Mutations in an antibody Fv modelled against a Streptomyces protein

The target is a putative ATP/GTP binding protein from Streptomyces viridochromogenes, possibly one domain of it: MCCAGSPPTRWHAAPDTHGGPVTRVGSGTVNDPSAKTSHEVDVAAHGEDGDGREALLGIGEAKWNDVMGAGHLERLRRIRTLLTTRGTATEATRPHCFSGAGFTDELHHLARNDPAIQLIDLTRLCHGE

The starting Fv, numbered sequentially along each chain, is: VH: EVQLQQSGAELVRPGALVKLSCKASGFSINFFPTHWVKQRPEQGLELIGWIFAGNGQTIYDPKFQDKASITADTSSNTAYLQLSSLTSEDTAVYYCARGDALLLEYWGQGTTLTVSS VL: DIKMTQSPSSMSASLGESVTITCKASRDISIFLSWYQQKPWKSPKTLIYYTDKLEDGVPSRFSGSGSGQDYSLTISSLESDDTATYYCLQQYDRVYTFGSGTKLELK

Predicted complex (target, then binder):
């Protein structure tokens, strides 16, 4: 397996937009005070937006042994909302779903209907797409 | 904070053409679709279509395909709805909205268009 | 296009009652359904998305349910502020379609 544990930093977080390549990848936790919990963000991808400024280009969840579904996308939407509320610039922040086991038909359907959603399987991750 | 600021009310004659605007702040229309929704008082809400400016993709409800033209200007972060060959049936409030595949989360304030001879 | 049949078209109810509004899709929409509240002269406001997920700031007396072609919005313990028109929206297709709306008035 060429992608052991974390996505490589060389993939393009927003390949169908005018934004730049990813320059750094991290992870973190976002507090959700209204739900009295926190959310882990597996992937936080930063790079240049279309104006050359550092931007959070993507937030992502990675599942290597489980098929990823639309509920995971809903959680990423929630995380982005929380980041926006606390003052993080999310103008360019797109949801990224990484899976080694694939995606449900329902999530594939959503991604075909919403170009902001990025589905990244093992092939795409390892080949930098 | 995400906001959608729409252009002001329009009063136009039948057969005219009008261009409504929706200026986004707090997000880039280059990365998120912008939607247009029509509301006549007695007919509820109808999607006209949406644009993803990042790849130029536009989607129209077929009943608006010959009526409406949706465009965007990424340099001003503004989406536009152009309506042609106006009739009284085009009298409505027009909303722009930003959303995703799960919901239309942020709505503009609406633009009232009145088509009157 | 996917047709959304929303019922009833209007209703009256008393404070403290519970009401249920339904939407039926012309095909399986795989839970891609949201509910909106609109008060006179205001933009629509999201209540529920993904069939049963409550948007922030929406009181817990609003709830959604459904699957396949059949979906519902329930408003329990009605308050005077709930006087509004309610719409469902399917987003299974790229051409989204709204239900025709339900006007709720409190007695």
């Amino acid at each position: 397996m060429c992608c052991a544990g974390s996505p490589p930093t060389r993939w393009h977080a927003a390949p169908d937009t005018h934004g730049g390549p990813v320059t750094r990848v991290g992870s973190g936790t976002v507090n959700d005070p209204s739900a009295k919990t926190s959310h882990e963000v597996d992937v936080a991808a930063h790079g240049e937006d279309g104006d050359g400024r550092e931007a959070l280009l993507g937030i992502g969840e990675a599942k290597w042994n489980d098929v990823m579904g639309a509920g995971h996308l809903e959680r990423l939407r929630r995380i982005r909302t929380l980041l926006t509320t606390r003052g993080t610039a999310t103008e360019a922040t797109r949801p990224h779903c990484f899976s080694g086991a694939g995606f449900t038909d329902e999530l594939h359907h959503l991604a075909r209907n919403d170009p902001a959603i990025q589905l990244i399987d093992l092939t795409r991750l390892c080949h930098g797409e | 904070e995400v906001q959608l600021q729409q252009s002001g009310a329009e009063l136009v004659r039948p057969g005219a053409l009008v261009k409504l605007s929706c200026k986004a702040s707090g997000f880039s229309i280059n990365f998120f679709p912008t939607h247009w929704v029509k509301q006549r008082p007695e007919q509820g809400l109808e999607l006209i279509g949406w644009i993803f400016a990042g790849n130029g993709q536009t989607i129209y409800d077929p009943k608006f395909q010959d009526k409406a033209s949706i465009t965007a200007d990424t340099s001003s972060n503004t989406a536009y709805l152009q309506l042609s060959s106006l009739t009284s049936e085009d009298t409505a409030v027009y909303y722009c909205a930003r959303g995703d595949a799960l919901l239309l989360e942020y709505w503009g304030q609406g633009t009232t268009l009145t088509v009157s001879s | 296009d996917i047709k959304m049949t929303q019922s009833p078209s209007s209703m009256s109810a008393s404070l403290g009652e519970s009401v249920t509004i339904t939407c039926k899709a012309s095909r399986d929409i795989s839970i891609f359904l949201s509910w909106y509240q609109q008060k006179p002269w205001k933009s629509p406001k999201t209540l529920i998305y993904y069939t049963d997920k409550l948007e922030d700031g929406v009181p817990s007396r609003f709830s959604g349910s459904g699957s396949g072609q059949d979906y519902s919005l329930t408003i329990s313990s009605l308050e005077s502020d709930d006087t509004a028109t309610y719409y469902c929206l399917q987003q299974y297709d790229r051409v989204y379609t709204f239900g025709s709306g339900t006007k709720l008035e409190l007695k």

All structures and effects on binding described here are computed predictions, not measurements.

The first mutant, heavy Ser28 to Gln in CDR-H1, performs on a par with the starting design in silico. The backbone hydrogen bond to the target's Glu91 persists, and the longer side chain also hydrogen bonds to the target's Asp49. The added contact brings no evident gain, so the starting design remains the reference, the best design so far.

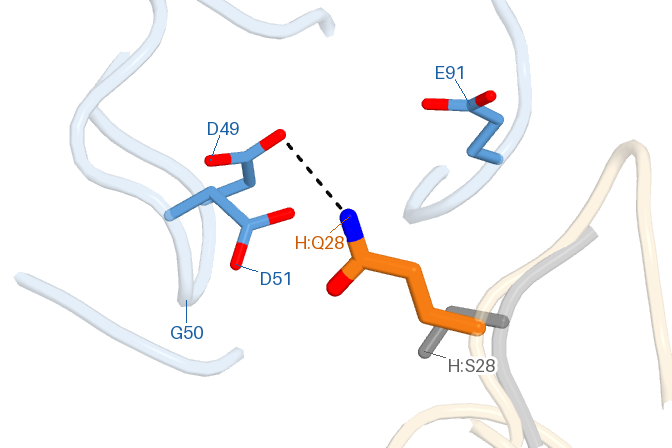
Heavy Ser28 to Gln is shown near the target's Asp49 and Glu91, with the old side chain gray, the new one orange and target residues blue. In every panel, a dashed line is a polar contact in that particular model; the description keeps to bonds found in a majority of the models.

Heavy Ala101 to Met, in CDR-H3, together with light Arg94 to Gln, in CDR-L3, outperforms the reference in silico. The alanine lies against the target's Leu110 and Asp114. Methionine keeps the backbone hydrogen bond to Asp114 but reaches the target's Leu73, Arg77 and Pro95, a largely nonpolar surface suited to a flexible hydrophobic chain. Light Gln94 still touches the target's Asn113 and adds a hydrogen bond to the backbone of its Arg112. Either mutation could account for the gain, and both are carried forward.

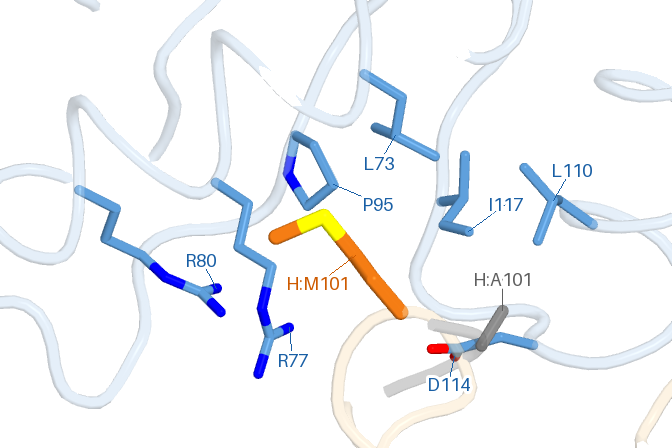
Heavy Ala101 to Met is shown among the target's Leu73, Arg77, Pro95 and Asp114.

With light Tyr96 to Phe, in CDR-L3, the next mutant outperforms the reference in silico and replaces it. The tyrosine hydrogen bonds to the backbone of the target's Asn113, whereas phenylalanine only grazes that residue. The contacts do not explain the gain, though the hydroxyl is evidently dispensable.

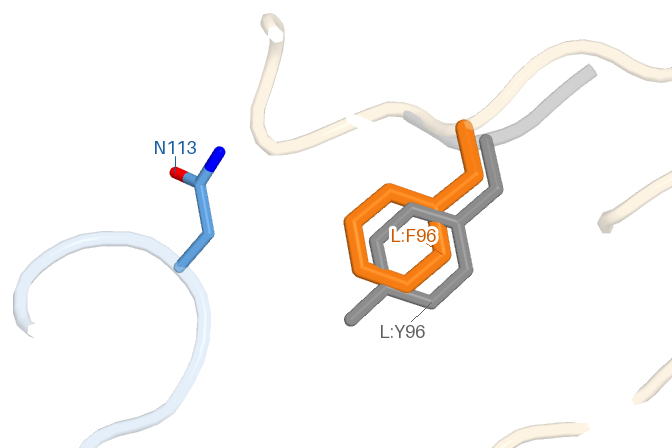
Light Tyr96 to Phe is shown beside the target's Asn113.

Combining heavy Phe31 to Trp and heavy Phe32 to Ile gives a mutant that underperforms by a wide margin in silico. Heavy Trp31 retains the contacts with the target's Gly19 and Arg94 and adds Ala92. Heavy Ile32, however, makes no lasting contact where the phenyl ring met the target's Ala92, Arg94 and Ala116, and heavy Met101 loses the target's Ile117. Lost packing is a plausible cause, but the two mutations cannot be separated.

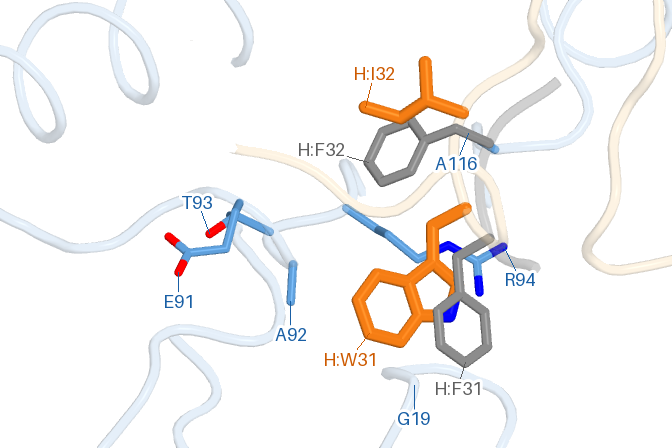
Heavy Phe31 to Trp and Phe32 to Ile are shown with the target's Gly19, Ala92, Arg94 and Ala116.

Three heavy-chain mutations, Phe31 to Tyr, Gly99 to Phe and Leu102 to Gly, leave performance in silico about level, and the reference stands. Heavy Tyr31 stays on the target's Arg94, exchanging Gly19 for Ala92. In CDR-H3, Phe99 presses against the target's Asp114, which glycine scarcely reached. Heavy Gly102 gives up the leucine's packing on the target's Leu110, Asn113 and Asp114, along with a backbone hydrogen bond. Gains and losses may cancel.

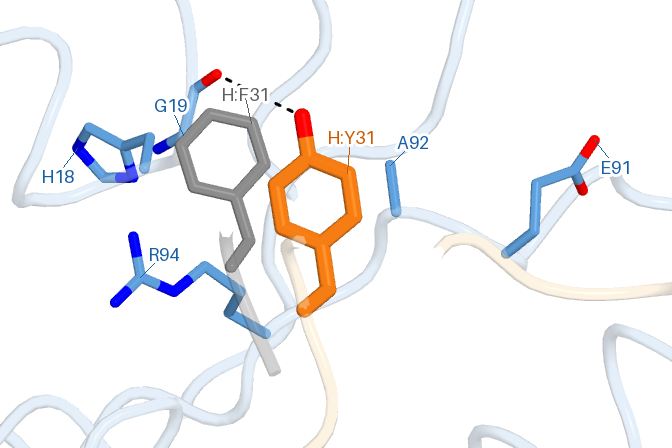
Heavy Phe31 to Tyr is shown near the target's Gly19, Ala92 and Arg94.

The mutant carrying heavy Phe31 to Glu and heavy Leu103 to Gln underperforms severely in silico. No reliable bound structure emerges, so its contacts are unknown. In the reference, these two side chains rest on the target's Arg94 and Arg77, respectively. Arginine offers a nonpolar stem as well as a charge, and polar replacements may forfeit that packing.

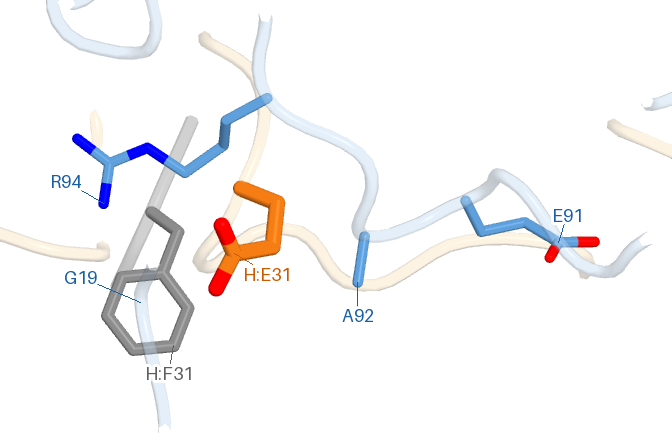
Heavy Phe31 to Glu is shown with the target's Gly19, Ala92 and Arg94.

When heavy Phe32 to Asp, heavy Met101 to Tyr and light Tyr50 to Gln are made together, the mutant greatly underperforms in silico. Its placement on the target is too uncertain to interpret. The mutations remove the rings that touch the target's Arg94 and Leu110, and put a rigid ring where methionine fits among the target's Leu73, Pro95 and Ile117. Any of them could be responsible.

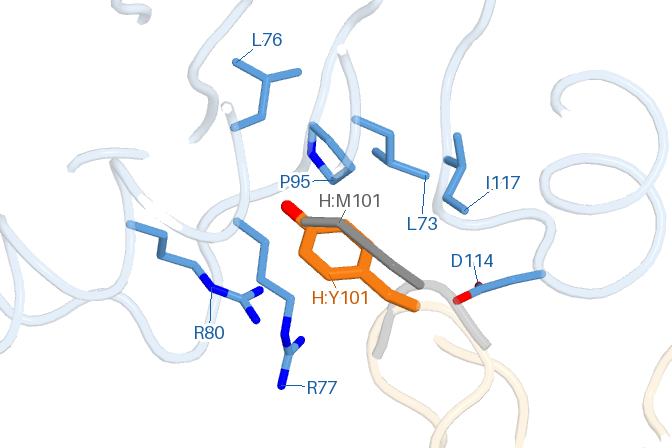
Heavy Met101 to Tyr is shown among the target's Leu73, Arg77, Pro95 and Ile117.

Heavy Gly99 to Phe and heavy Leu102 to Gly, now joined by light Phe32 to Leu in CDR-L1, outperform the reference in silico. Heavy Phe99 covers the target's Asn113 and Asp114, both formerly contacted by heavy Leu102, so bulk in effect moves along the loop. Light Leu32 keeps the target's Glu106 and Leu110 but releases His109. The same heavy pair was neutral alongside heavy Tyr31, so the gain may come from the light leucine, from retaining heavy Phe31, or from the combination. This mutant becomes the reference.

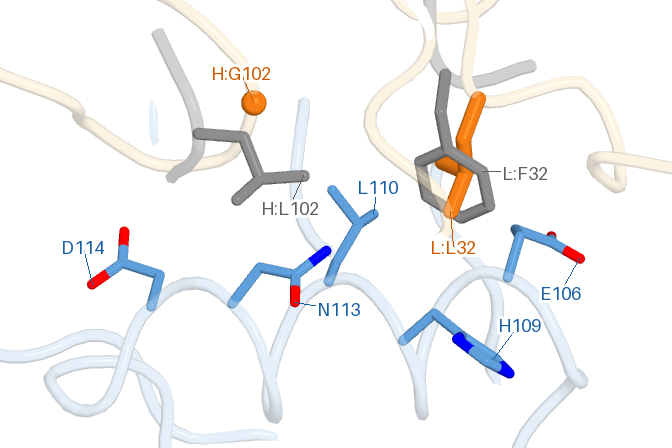
Light Phe32 to Leu and heavy Leu102 to Gly are shown with the target's Glu106, Leu110, Asn113 and Asp114.

A mutant with heavy Glu105 to Tyr, light Leu32 to Glu and light Asp93 to Pro underperforms drastically in silico. It yields no dependable complex, but the reference suggests three liabilities. Tyrosine cannot keep the salt bridge to the target's Arg77, and the new glutamate would face the target's Glu106. Proline could disturb the backbone that hydrogen bonds to the target's Asn113.

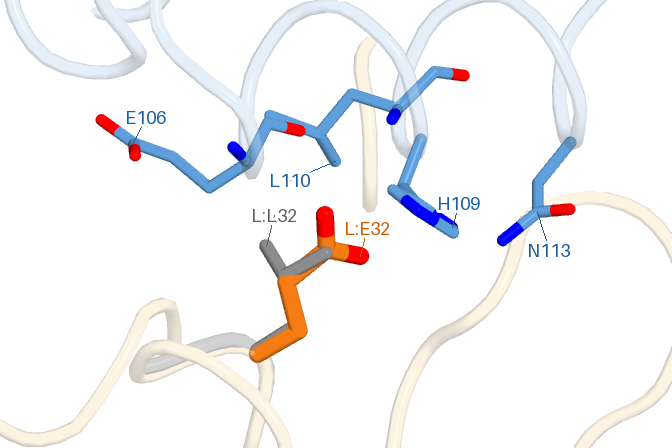
Light Leu32 to Glu is laid onto the reference pose beside the target's Glu106, His109 and Leu110.

On its own, heavy Asp100 to Thr underperforms in silico. The aspartate forms salt bridges with the target's Arg77 and Arg80, while threonine offers only a backbone hydrogen bond to Arg77. The two bridges appear to be worth more than relief from the nearby negative charge of the target's Asp114.

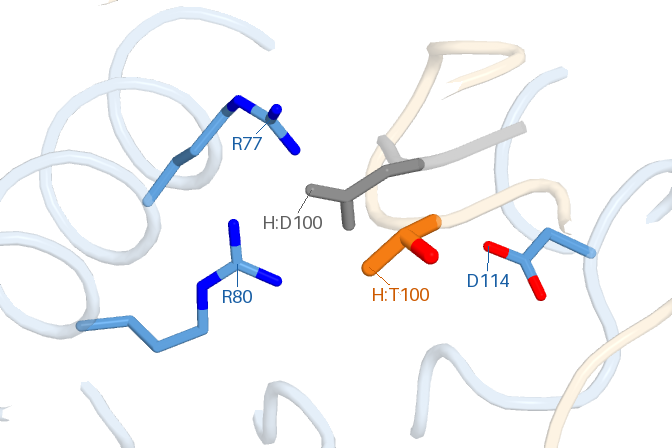
Heavy Asp100 to Thr is shown with the target's Arg77, Arg80 and Asp114.

Heavy Asn30 to Asp, Phe31 to Ser and Phe32 to Tyr together roughly match the reference in silico and are not retained. Heavy Asp30 gains a backbone hydrogen bond to the target's Arg94. Heavy Ser31 loses the ring's packing on that arginine but bonds to the backbone of the target's Ala92. Heavy Tyr32 hydrogen bonds to the target's Arg80, which phenylalanine only brushes. Polar contacts can apparently stand in for packing here.

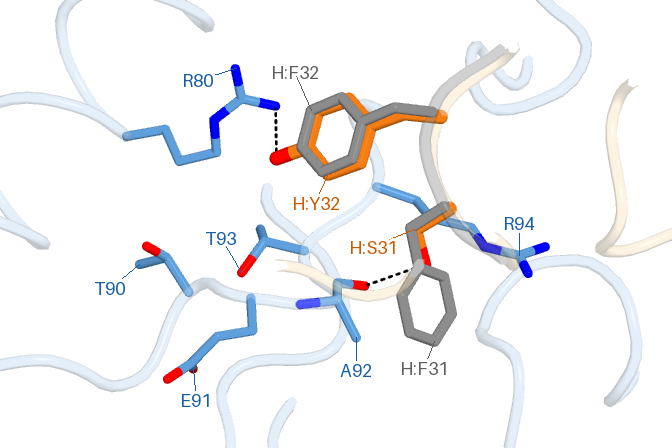
Heavy Phe31 to Ser and Phe32 to Tyr are shown near the target's Arg80, Ala92 and Arg94.

The combination of heavy Ser28 to Phe, light Leu32 to Lys and light Tyr49 to Pro underperforms in silico. Heavy Phe28 gains contact with the target's Glu91 and Ala92, and light Lys32 forms a salt bridge with its Glu106. However, light Pro49, in the framework, loses the tyrosine's contact with the target's Glu74, and heavy Asp100 loses its bridge to Arg77. These losses may outweigh the additions, although no single mutation can be blamed.

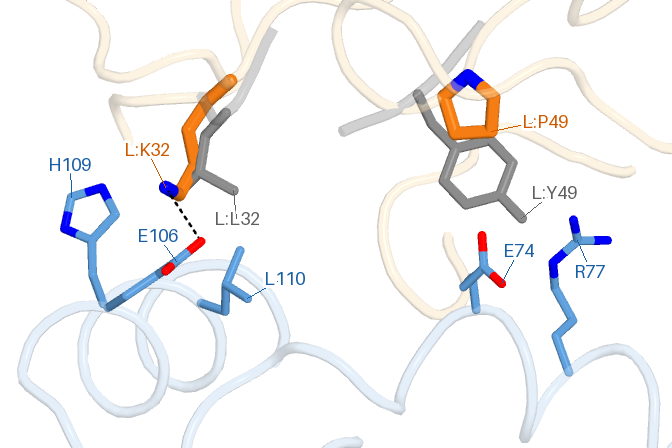
Light Leu32 to Lys and Tyr49 to Pro are shown with the target's Glu74, Glu106 and Leu110.

Heavy Leu103 to Ile with light Tyr92 to Glu neither outperforms nor underperforms in silico, leaving the reference unchanged. Isoleucine preserves the packing on the target's Arg77. Light Glu92 keeps the hydrogen bonds to the target's His109, loses the one to Asp105, and shifts a backbone bond from Asn113 to Arg112. Retaining both main contacts may explain the tolerance.

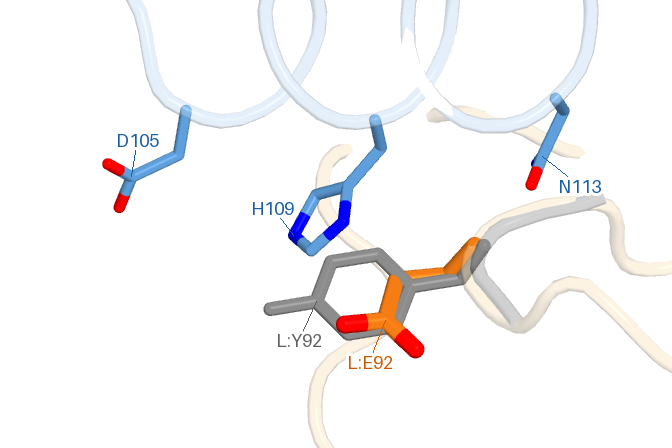
Light Tyr92 to Glu is shown with the target's Asp105, His109 and Asn113.

Heavy Arg98 to Gln makes little difference in silico and is not adopted. It removes a positive charge near the target's Arg80, and glutamine finds no stable partner. The repulsion therefore seems to cost little.

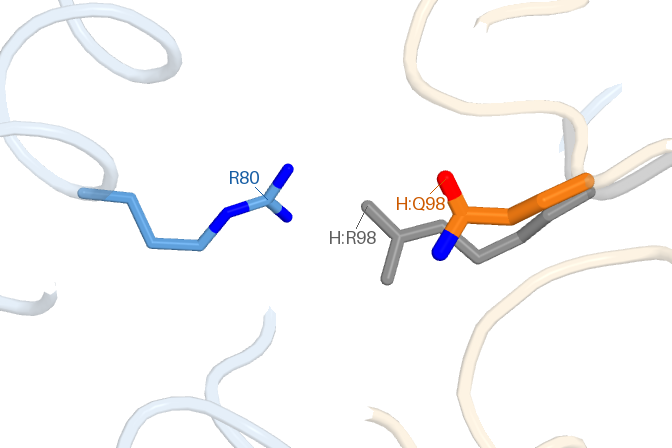
Heavy Arg98 to Gln is shown near the target's Arg80.

Heavy Phe32 to His, Met101 to Ala and Glu105 to Asp likewise perform about as well as the reference in silico. Heavy His32 remains marginal, and heavy Asp105 preserves the bridge to the target's Arg77. Heavy Ala101 keeps the target's Leu73 and the backbone bond to Asp114 but loses Arg77, Pro95 and Ile117. Methionine's extra packing is thus not essential in this combination.

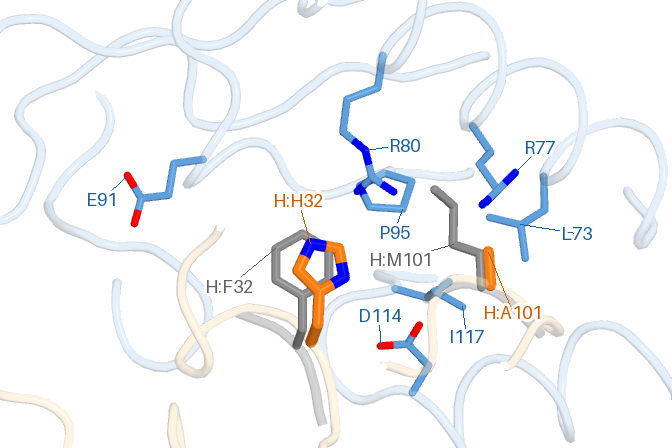
Heavy Met101 to Ala and Phe32 to His are shown with the target's Leu73, Arg80, Pro95 and Ile117.

The best design is therefore the standing reference, which carries heavy Phe99, Met101 and Gly102 and light Leu32, Gln94 and Phe96. It far outperforms the starting Fv in silico, and its interface is predicted with confidence.

Its sequence is: VH: EVQLQQSGAELVRPGALVKLSCKASGFSINFFPTHWVKQRPEQGLELIGWIFAGNGQTIYDPKFQDKASITADTSSNTAYLQLSSLTSEDTAVYYCARFDMGLLEYWGQGTTLTVSS VL: DIKMTQSPSSMSASLGESVTITCKASRDISILLSWYQQKPWKSPKTLIYYTDKLEDGVPSRFSGSGSGQDYSLTISSLESDDTATYYCLQQYDQVFTFGSGTKLELK

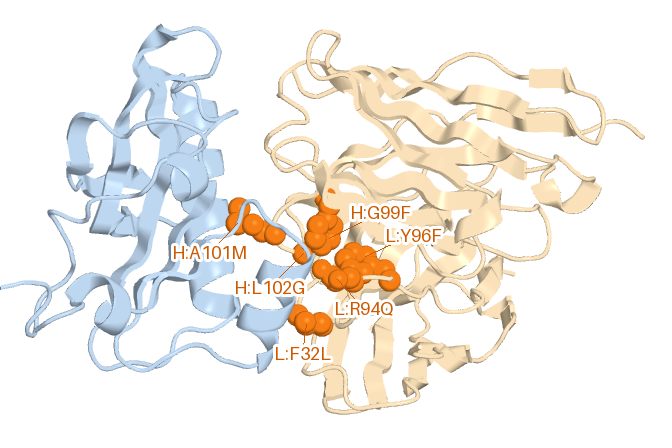
The final complex is shown with the target pale blue, the binder pale orange and the side chains that differ from the start as orange spheres.

The predictions favor a binder that meets the target's helical Arg77 and Arg80 with carboxylates, most clearly at heavy position 100, supported by Glu or Asp at heavy 105. Nonpolar side chains suit Arg77 at heavy 103 and Leu110 at light 32. Methionine at heavy 101 fills the patch around Leu73 and Pro95, though alanine can serve. The target's stretch from His109 to Asp114 is held by CDR-L3 hydrogen bonds, the heavy 101 backbone, and rings at heavy 99 and light 96, where Phe is preferred to Tyr. CDR-H1 accepts some polar substitutions, but every tolerated mutant keeps a ring at heavy 32. The predictions argue against removing the heavy Asp100 charge. Less certainly, since these changes came in combinations, they disfavor charges at light 32, prolines at light 49 and 93, tyrosine at heavy 101 or 105, and a polar residue at heavy 103.